Computed Effects of Sequential Mutations in a Minibinder Against a MarR-Type Domain from Amylibacter

The target is an HTH marR-type domain-containing protein from Amylibacter, a member of a family best known for DNA-binding transcription regulators. The binder is a 63-residue minibinder.

Target sequence: MDSVPDTNRTQLATAVLLEQVLRKTYVRLGPQELQPAQWSALRYFKRTYPEGGTVSELSKFLGVTAGPASRAAHALEQRGLLEARVNPEDKRSTLFCLTPQGKAKLVQDPMLALAQNIAELDPSDQDALAQTLLKLTSLLKIDTS

Starting binder sequence: MKYSDKEKQEIALKLKIRLFELEIKLGSGKSSKSPEELKKQIKEVEKIARKKYGVKIPSIYNQ

Modelled complex:
């Protein structure tokens, strides 16, 4: 008898497939394509437009520490996709705001193609996927280091 | 009330999940609640997150 449980192998295969879907979604064709973390930050700043947001707010939304959040925001600013503004409520923090170039870049977001693929699934599979992801996300632990 | 960095991140995650749940219900049309009620609940989540916990998580429907 096989000593490895079949359910453990099934769950591992499922997790690998999830990784492969995301890796395939972010396949880069040009030398200047954004990294996945930079795309995630750009999507956040679309949500905060026009008010903008801070690195601290970004890190809380992404579930990452301030270092990676800061690097993503500054990389987007260097590309002209975000602009920095003085934060009138806290001069020690910077507000990052989406620029017109950042809005234009979001039209090319690879997550839009994945969303189109999801829309092609049967409606029941779309709903099951959404509900399962909500549950799975609730099980994940927060990394605050 | 004061929250640790870990507690703030856990609260932010829970609020984000609730927000995504409401956004999915609004976009799918599968909720028994009207679109107007769902939008009100989204606004309330956004307000609580910002005012009480210092978490800014605006909805995609806030554009």
């Amino acid at each position: 008898m096989d000593s490895v449980p079949d359910t453990n192998r099934t769950q591992l295969a499922t997790a690998v497939l999830l990784e492969q879907v995301l890796r395939k979604t972010y396949v880069r064709l040009g030398p200047q394509e954004l990294q996945p973390a930079q795309w995630s930050a750009l999507r956040y700043f679309k949500r905060t437009y026009p008010e903008g947001g801070t690195v601290s707010e970004l890190s809380k939304f992404l579930g990452v520490t301030a270092g990676p959040a800061s690097r993503a925001a500054h990389a987007l600013e260097q590309r002209g996709l975000l602009e920095a503004r003085v934060n009138p409520e806290d001069k020690r923090s910077t507000l990052f705001c989406l620029t017109p170039q950042g809005k234009a870049k979001l039209v090319q977001d690879p997550m839009l193609a994945l969303a189109q693929n999801i829309a092609e699934l049967d409606p029941s599979d779309q709903d099951a996927l959404a509900q399962t992801l909500l549950k799975l996300t609730s099980l994940l632990k927060i990394d605050t280091s | 009330m004061k929250y640790s960095d870990k507690e703030k991140q856990e609260i932010a995650l829970k609020l984000k999940i609730r927000l995504f749940e409401l956004e999915i219900k609004l976009g799918s049309g599968k909720s028994s609640k009207s679109p107007e009620e769902l939008k009100k609940q989204i606004k309330e989540v956004e307000k609580i997150a910002r005012k009480k916990y210092g978490v800014k998580i605006p909805s995609i429907y806030n554009q």

The starting design sits on the target through two segments. Its first helix supplies most of the contacts. Q9 and L13 lie near the target's I142, with Q9 also touching K60 and T144; I17 rests on T137 and S138; I24 covers A130 and L134; and E21 also touches L134. On the same helix, K16 and F20 contact the target's F61, the K16 side chain hydrogen-bonds to the F61 backbone, and E23 forms a salt bridge with R47. The second segment is the end of the chain. There K56 pairs with the target's E51 and E57, I57 meets F61, P58 lies against R47 and T48, and I60 and Q63 reach R47. R50, on the second helix, adds a salt bridge to E51. Structures and outcomes alike are computed; nothing described here has been tested by experiment.

Binding to the target is what is examined for the E23K/R50Q/K56E variant, and the predicted result is a large loss relative to the running best, which stays unchanged. In the starting design, E23 pairs with the target's R47, while R50 and K56 pair with its acidic residues. The mutations put a positive charge near R47, a neutral side chain in place of R50 and a negative charge near E51 and E57. Lost and reversed charge pairing probably accounts for the drop, but the variant's pose is too uncertain to divide the blame among the three.

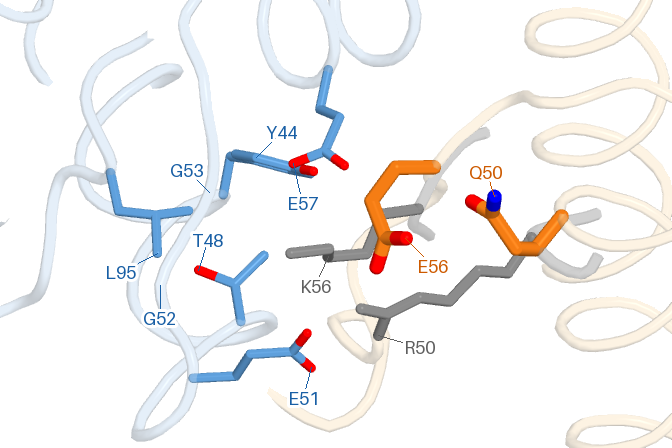
Close-up of K56E and R50Q laid onto the earlier design's pose, with the old side chains gray, the new ones orange and target residues, including E51 and E57, blue. Only one of the repeated predictions is pictured each time, with dashes for its possible hydrogen bonds; the discussion ignores those that don't recur across predictions.

Predicted affinity annotation (F20D): decline from the running best, so F20 is kept. F20 lies in the middle of the first helix, where its aromatic ring rests on the target's F61. Aspartate replaces that ring with a small, charged side chain. The likely reason for the decline is that a charge is a poor partner for an aromatic surface, although the model gives no dependable view of the new contacts.

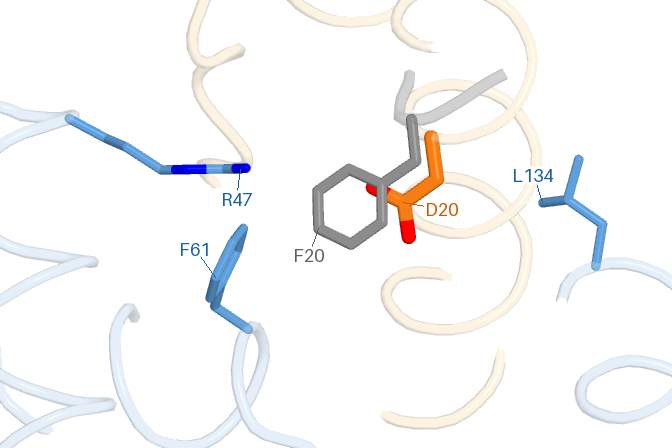
Close-up of F20D, with target residues R47, F61 and L134.

If K47->E is made, the binder is predicted to bind the target equally well, and the running best is not replaced. K47 lies on the second helix and has no lasting contact with the target; neither does the glutamate. The mutation reverses a charge, but at a position facing no partner, which fits the lack of a predicted effect.

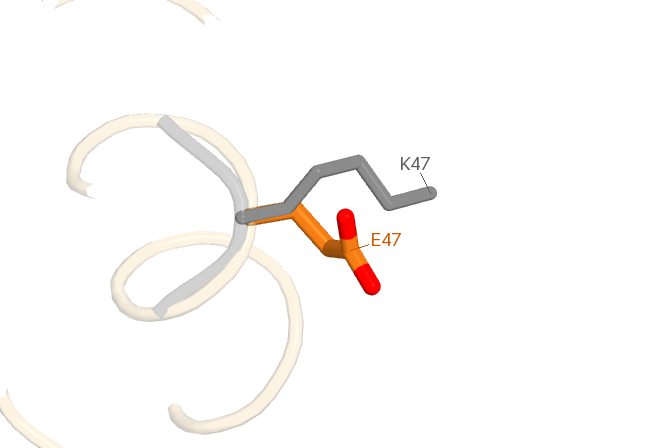
Close-up of K47E, with no target residue near enough to be drawn.

With F20Y/K30Y/I60Q, the predicted affinity of the binder for the target falls by a large margin, and none of the three mutations is carried forward. F20 contacts the target's F61, K30 only grazes P123 from a loop, and I60 rests on R47 near the end of the chain. Tyrosine adds a polar hydroxyl at position 20, and glutamine swaps a hydrophobic side chain for a polar one at position 60. Either may contribute, but the variant has no reliable pose and the mutations are not separated.

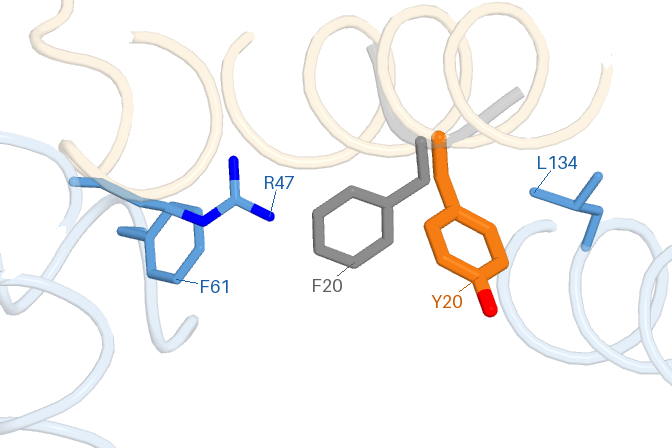
Close-up of F20Y laid onto the earlier design's pose, with target residues R47, F61 and L134.

Binding to the target is what is examined for the F20L variant, and the predicted result is parity with the running best, which keeps its phenylalanine. Leucine gives up the contact with the target's F61 and only brushes R47. Q9 also loses I142, and I17 loses S138. These losses would suggest a weaker binder, so the contacts do not explain the parity. One possibility is that a hydrophobic side chain is enough here, whereas the charge of F20D is not tolerated.

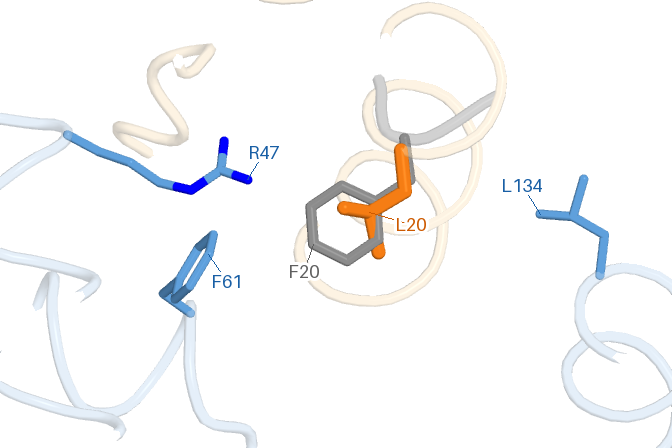
Close-up of F20L, with target residues R47, F61 and L134.

Predicted affinity annotation (P58Q): decline from the running best, and the proline remains. P58 sits in the loop at the end of the chain, against the target's R47 and T48, and its backbone hydrogen-bonds to R47. Glutamine is longer, more flexible and polar. A less rigid loop may hold these contacts less well, though the variant's own contacts cannot be read with confidence.

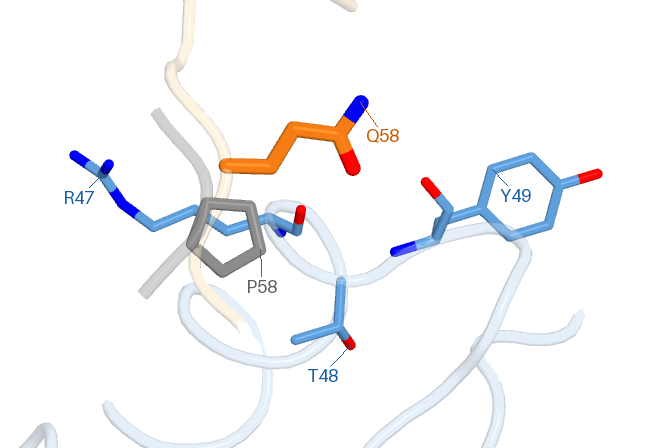
Close-up of P58Q, with target residues R47, T48 and Y49.

If D5->H/K16->Y/I24->E is made, the binder is predicted to bind the target worse, and the running best stands. All three positions are on the first helix. D5 has no steady partner at this stage; K16 lies on the target's F61 and hydrogen-bonds to its backbone; I24 rests on A130 and L134. Glutamate at position 24 would set a charge against those two nonpolar residues, a plausible cause of the loss. The pose is unclear, however, and the other two mutations may matter as well.

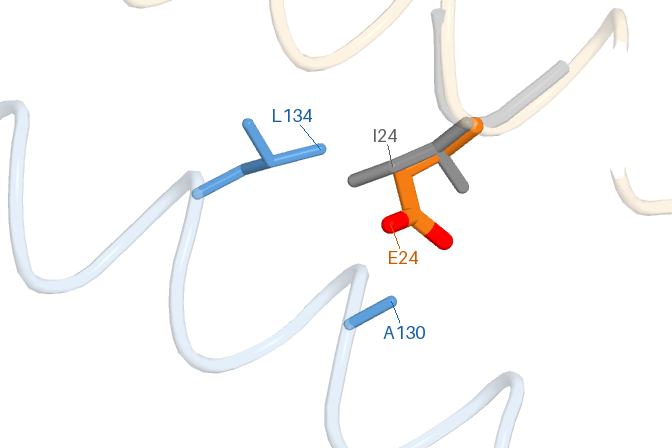
Close-up of I24E laid onto the earlier design's pose, with target residues A130 and L134.

With P58D, the predicted affinity of the binder for the target falls by a large margin, and P58 is retained again. The proline's contacts with the target's R47 and T48 are the same ones at stake in P58Q. Aspartate could in principle attract the positive R47, yet the predicted loss is larger than with glutamine. Opposite charge alone evidently does not replace what proline offers here, perhaps its rigidity and nonpolar surface. The new pose is not dependable enough to say more.

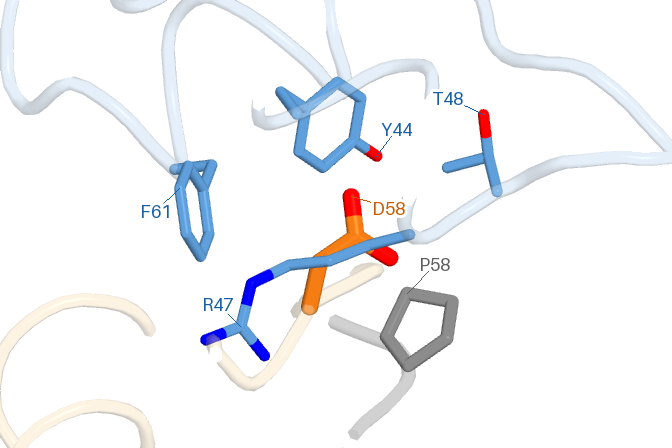
Close-up of P58D laid onto the earlier design's pose, with target residues Y44, R47, T48 and F61.

Binding to the target is what is examined for the Q9M variant, and the predicted result is a gain over the running best. Q9M is carried forward. Position 9 is near the start of the first helix, where the glutamine touches the target's K60, I142 and T144. Methionine keeps K60 and I142, gives up T144, and adds S59, G63 and V64. A flexible, nonpolar side chain probably suits a patch that includes I142 and V64 better than a polar amide does.

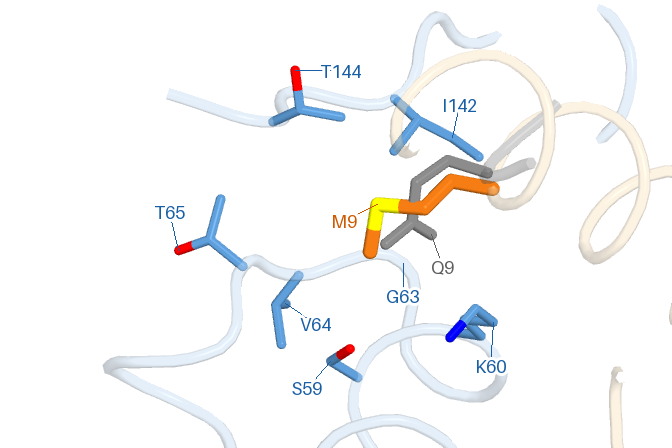
Close-up of Q9M, with target residues including K60, V64 and I142.

Predicted affinity annotation (I57A): large decline from the running best, which keeps I57. This isoleucine sits in the loop at the end of the chain and contacts the target's F61. Alanine is also nonpolar but much smaller, so lost bulk against the aromatic ring is the likely cause. The variant's pose is not settled enough to show what takes its place.

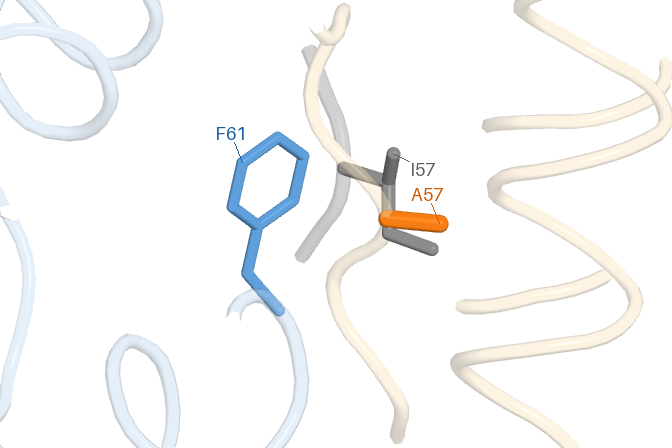
Close-up of I57A laid onto the earlier design's pose, with target residue F61.

If N62->W is made, the binder is predicted to bind the target worse, and the mutation is not kept. N62, next to last in the chain, only grazes the target's R47, and the tryptophan finds no lasting contact at all. Elsewhere D5 gains a salt bridge with K60 and P58 gains Y44 and F61, while K6 loses T144 and F20 loses F61. With gains and losses side by side, the contacts do not settle the reason.

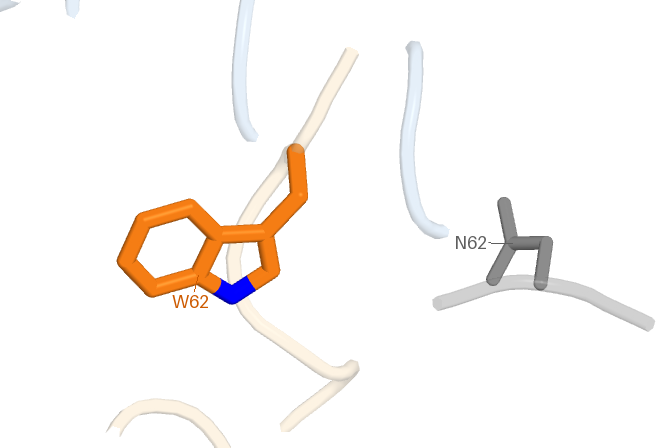
Close-up of N62W with the old binder laid onto the new pose, no target residue being near enough to be drawn.

With K56R, the predicted affinity of the binder for the target rises, and the mutation joins Q9M in the running best. K56, in the loop near the end of the chain, already forms salt bridges with the target's E51 and E57 and hydrogen-bonds through its side chain to the backbone of G52. Arginine keeps all of these and adds contact with T48, although the backbone hydrogen bond from position 56 to Y44 is lost. D5 also pairs with K60, and P58 reaches Y44 and F61. Arginine's larger charged group probably suits this acidic corner, but the D5 and P58 gains also appear in the weaker N62W variant, so they are not a sufficient explanation.

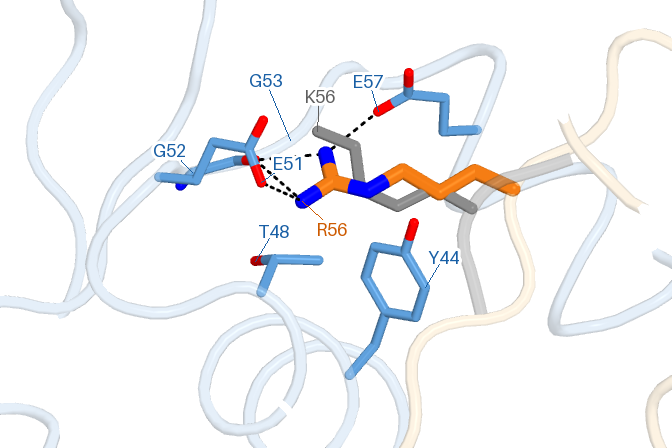
Close-up of K56R, with target residues including T48, E51, G52 and E57.

Binding to the target is what is examined for the A12V/I17V/I57V variant, and the predicted result is a gain over the running best. All three mutations are carried forward. On the first helix, A12 touches the target's K60, and valine adds F61; V17 keeps T137 but loses S138. In the loop, V57 only lightly touches F61, where isoleucine had firmer contact. E10 gains I142 and L13 gains L140. Added nonpolar bulk at position 12 may help, but the three mutations are not separated and the credit stays shared.

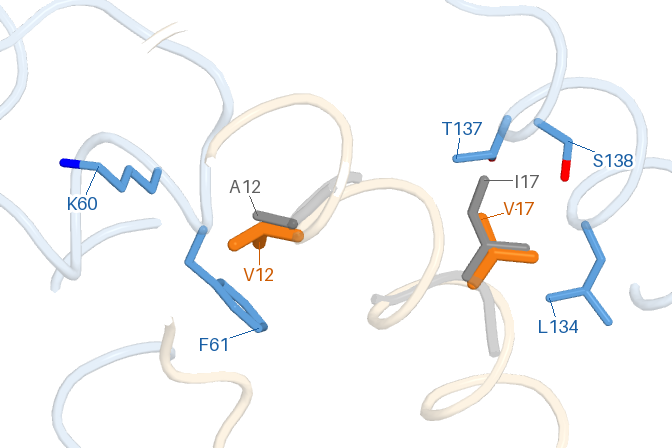
Close-up of I17V and A12V, with target residues including K60, F61 and T137.

Predicted affinity annotation (E10V/R50N/S59Y): decline from the running best, which is left as it was. E10, on the first helix, rests on the target's I142, and valine touches it only lightly. Position 50 has no steady contact before or after, and position 59 merely grazes R47 in both forms. F20 also loses F61. The weakened contacts at positions 10 and 20 may contribute, but no single mutation can be held responsible.

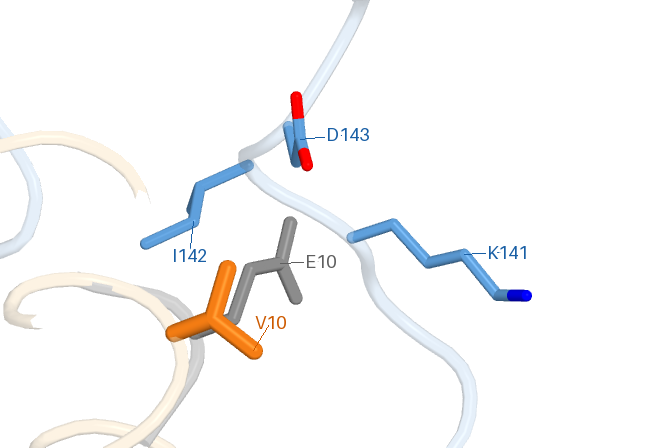
Close-up of E10V, with target residues K141, I142 and D143.

If L19->Y is made, the binder is predicted to bind the target worse, and L19 stays. This first-helix leucine only grazes the target's R47, and the tyrosine makes no steady contact. M9 gains G63, but F20 loses F61 and E23 loses its salt bridge with R47. The loss of that charge pair is a reasonable suspect, suggesting that a bulkier side chain can do harm even from the edge of the interface.

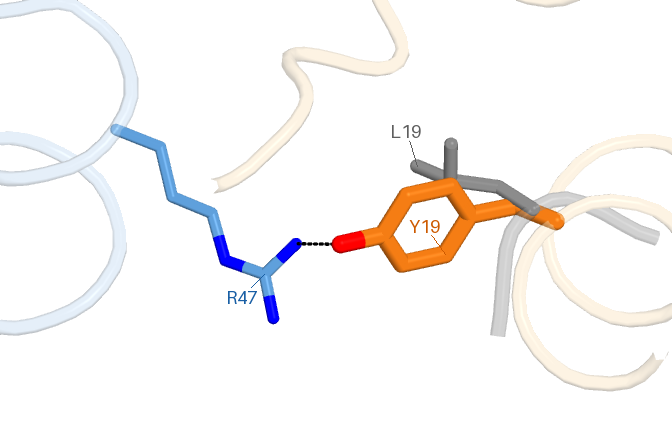
Close-up of L19Y, with target residue R47.

With V12D/F20E/E21F, the predicted affinity of the binder for the target falls by a large margin, and the running best is unchanged. V12 contacts the target's K60 and F61, F20 contacts F61, and E21 lies against L134. Two of the mutations put negative charges where nonpolar side chains meet F61, which probably hurts even with K60 nearby. The pose is unreliable, and the part played by E21F is unknown.

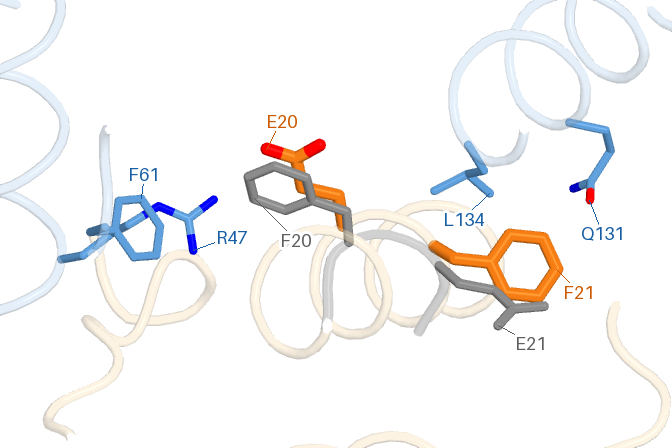
Close-up of F20E and E21F laid onto the earlier design's pose, with target residues including F61 and L134.

Binding to the target is what is examined for the K6Q variant, and the predicted result is parity with the running best, which keeps K6. Lysine and glutamine alike touch the target's I142 and T144 only lightly, from near the start of the first helix. E10 loses its contact with I142, without a predicted cost. The charge at position 6 seems to matter little, in keeping with its marginal place.

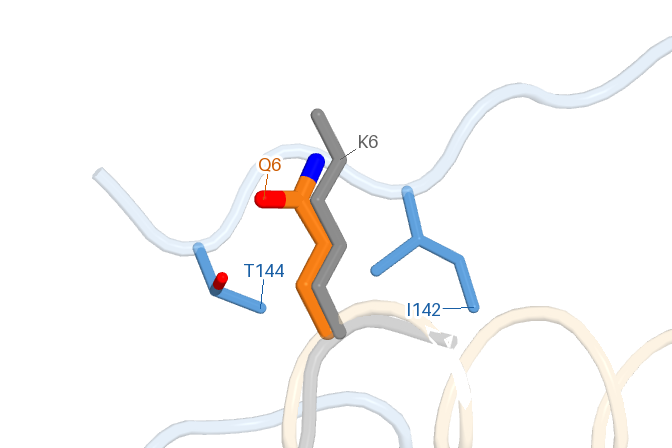
Close-up of K6Q, with target residues I142 and T144.

Predicted affinity annotation (V12T): no departure from the running best, and valine is retained. Threonine, close to valine in size, makes the same contacts with the target's K60 and F61, and V57 gains firmer contact with F61. The similar size probably explains the parity; the added hydroxyl brings no predicted benefit.

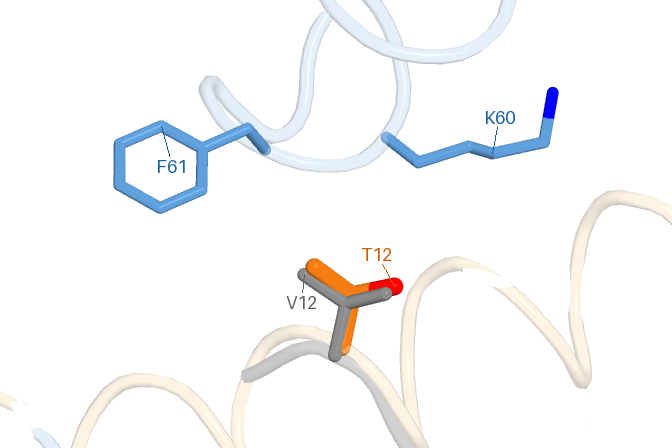
Close-up of V12T, with target residues K60 and F61.

The overall best design is therefore the one carrying Q9M, K56R, A12V, I17V and I57V, and it is predicted to bind far better than the starting design.

Final binder sequence: MKYSDKEKMEIVLKLKVRLFELEIKLGSGKSSKSPEELKKQIKEVEKIARKKYGVRVPSIYNQ

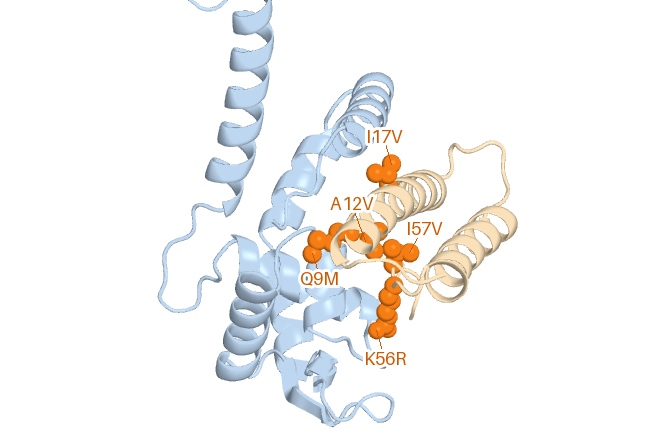
The whole final complex, with the target pale blue, the binder pale orange and the side chains that differ from the start shown as orange spheres.

The predictions favor a binder that lays a largely nonpolar helix face along this target and places a charged loop beside it. On the helix, position 9 favors methionine over glutamine, against the target's K60 and I142. Position 12 accepts valine or threonine equally, near K60 and F61. Position 17 works as valine within the combined variant, against T137. Position 20 should stay hydrophobic: phenylalanine and leucine are predicted to be equivalent, aspartate costs affinity, and tyrosine and glutamate appear only in losing combinations. I24, resting on A130, is best left nonpolar, though its glutamate was tried only alongside other mutations.

Charge should complement the target's. E23 opposite R47 and a positive residue at position 56 opposite E57 fit this pattern, with arginine favored over lysine at 56. In the loop, P58 is worth keeping, since both glutamine and aspartate are predicted to weaken binding. Position 57 needs more bulk than alanine; valine is acceptable in the combination tested.

The main things to avoid are acidic side chains facing F61, reversed charges near R47 or the E51/E57 pair, and large aromatic residues at positions 19 and 62, where they find no steady contact. Positions 6 and 47 tolerate the changes tried and offer little to gain from them. Contact lists are only a partial guide, as F20L shows by losing contacts at no predicted cost.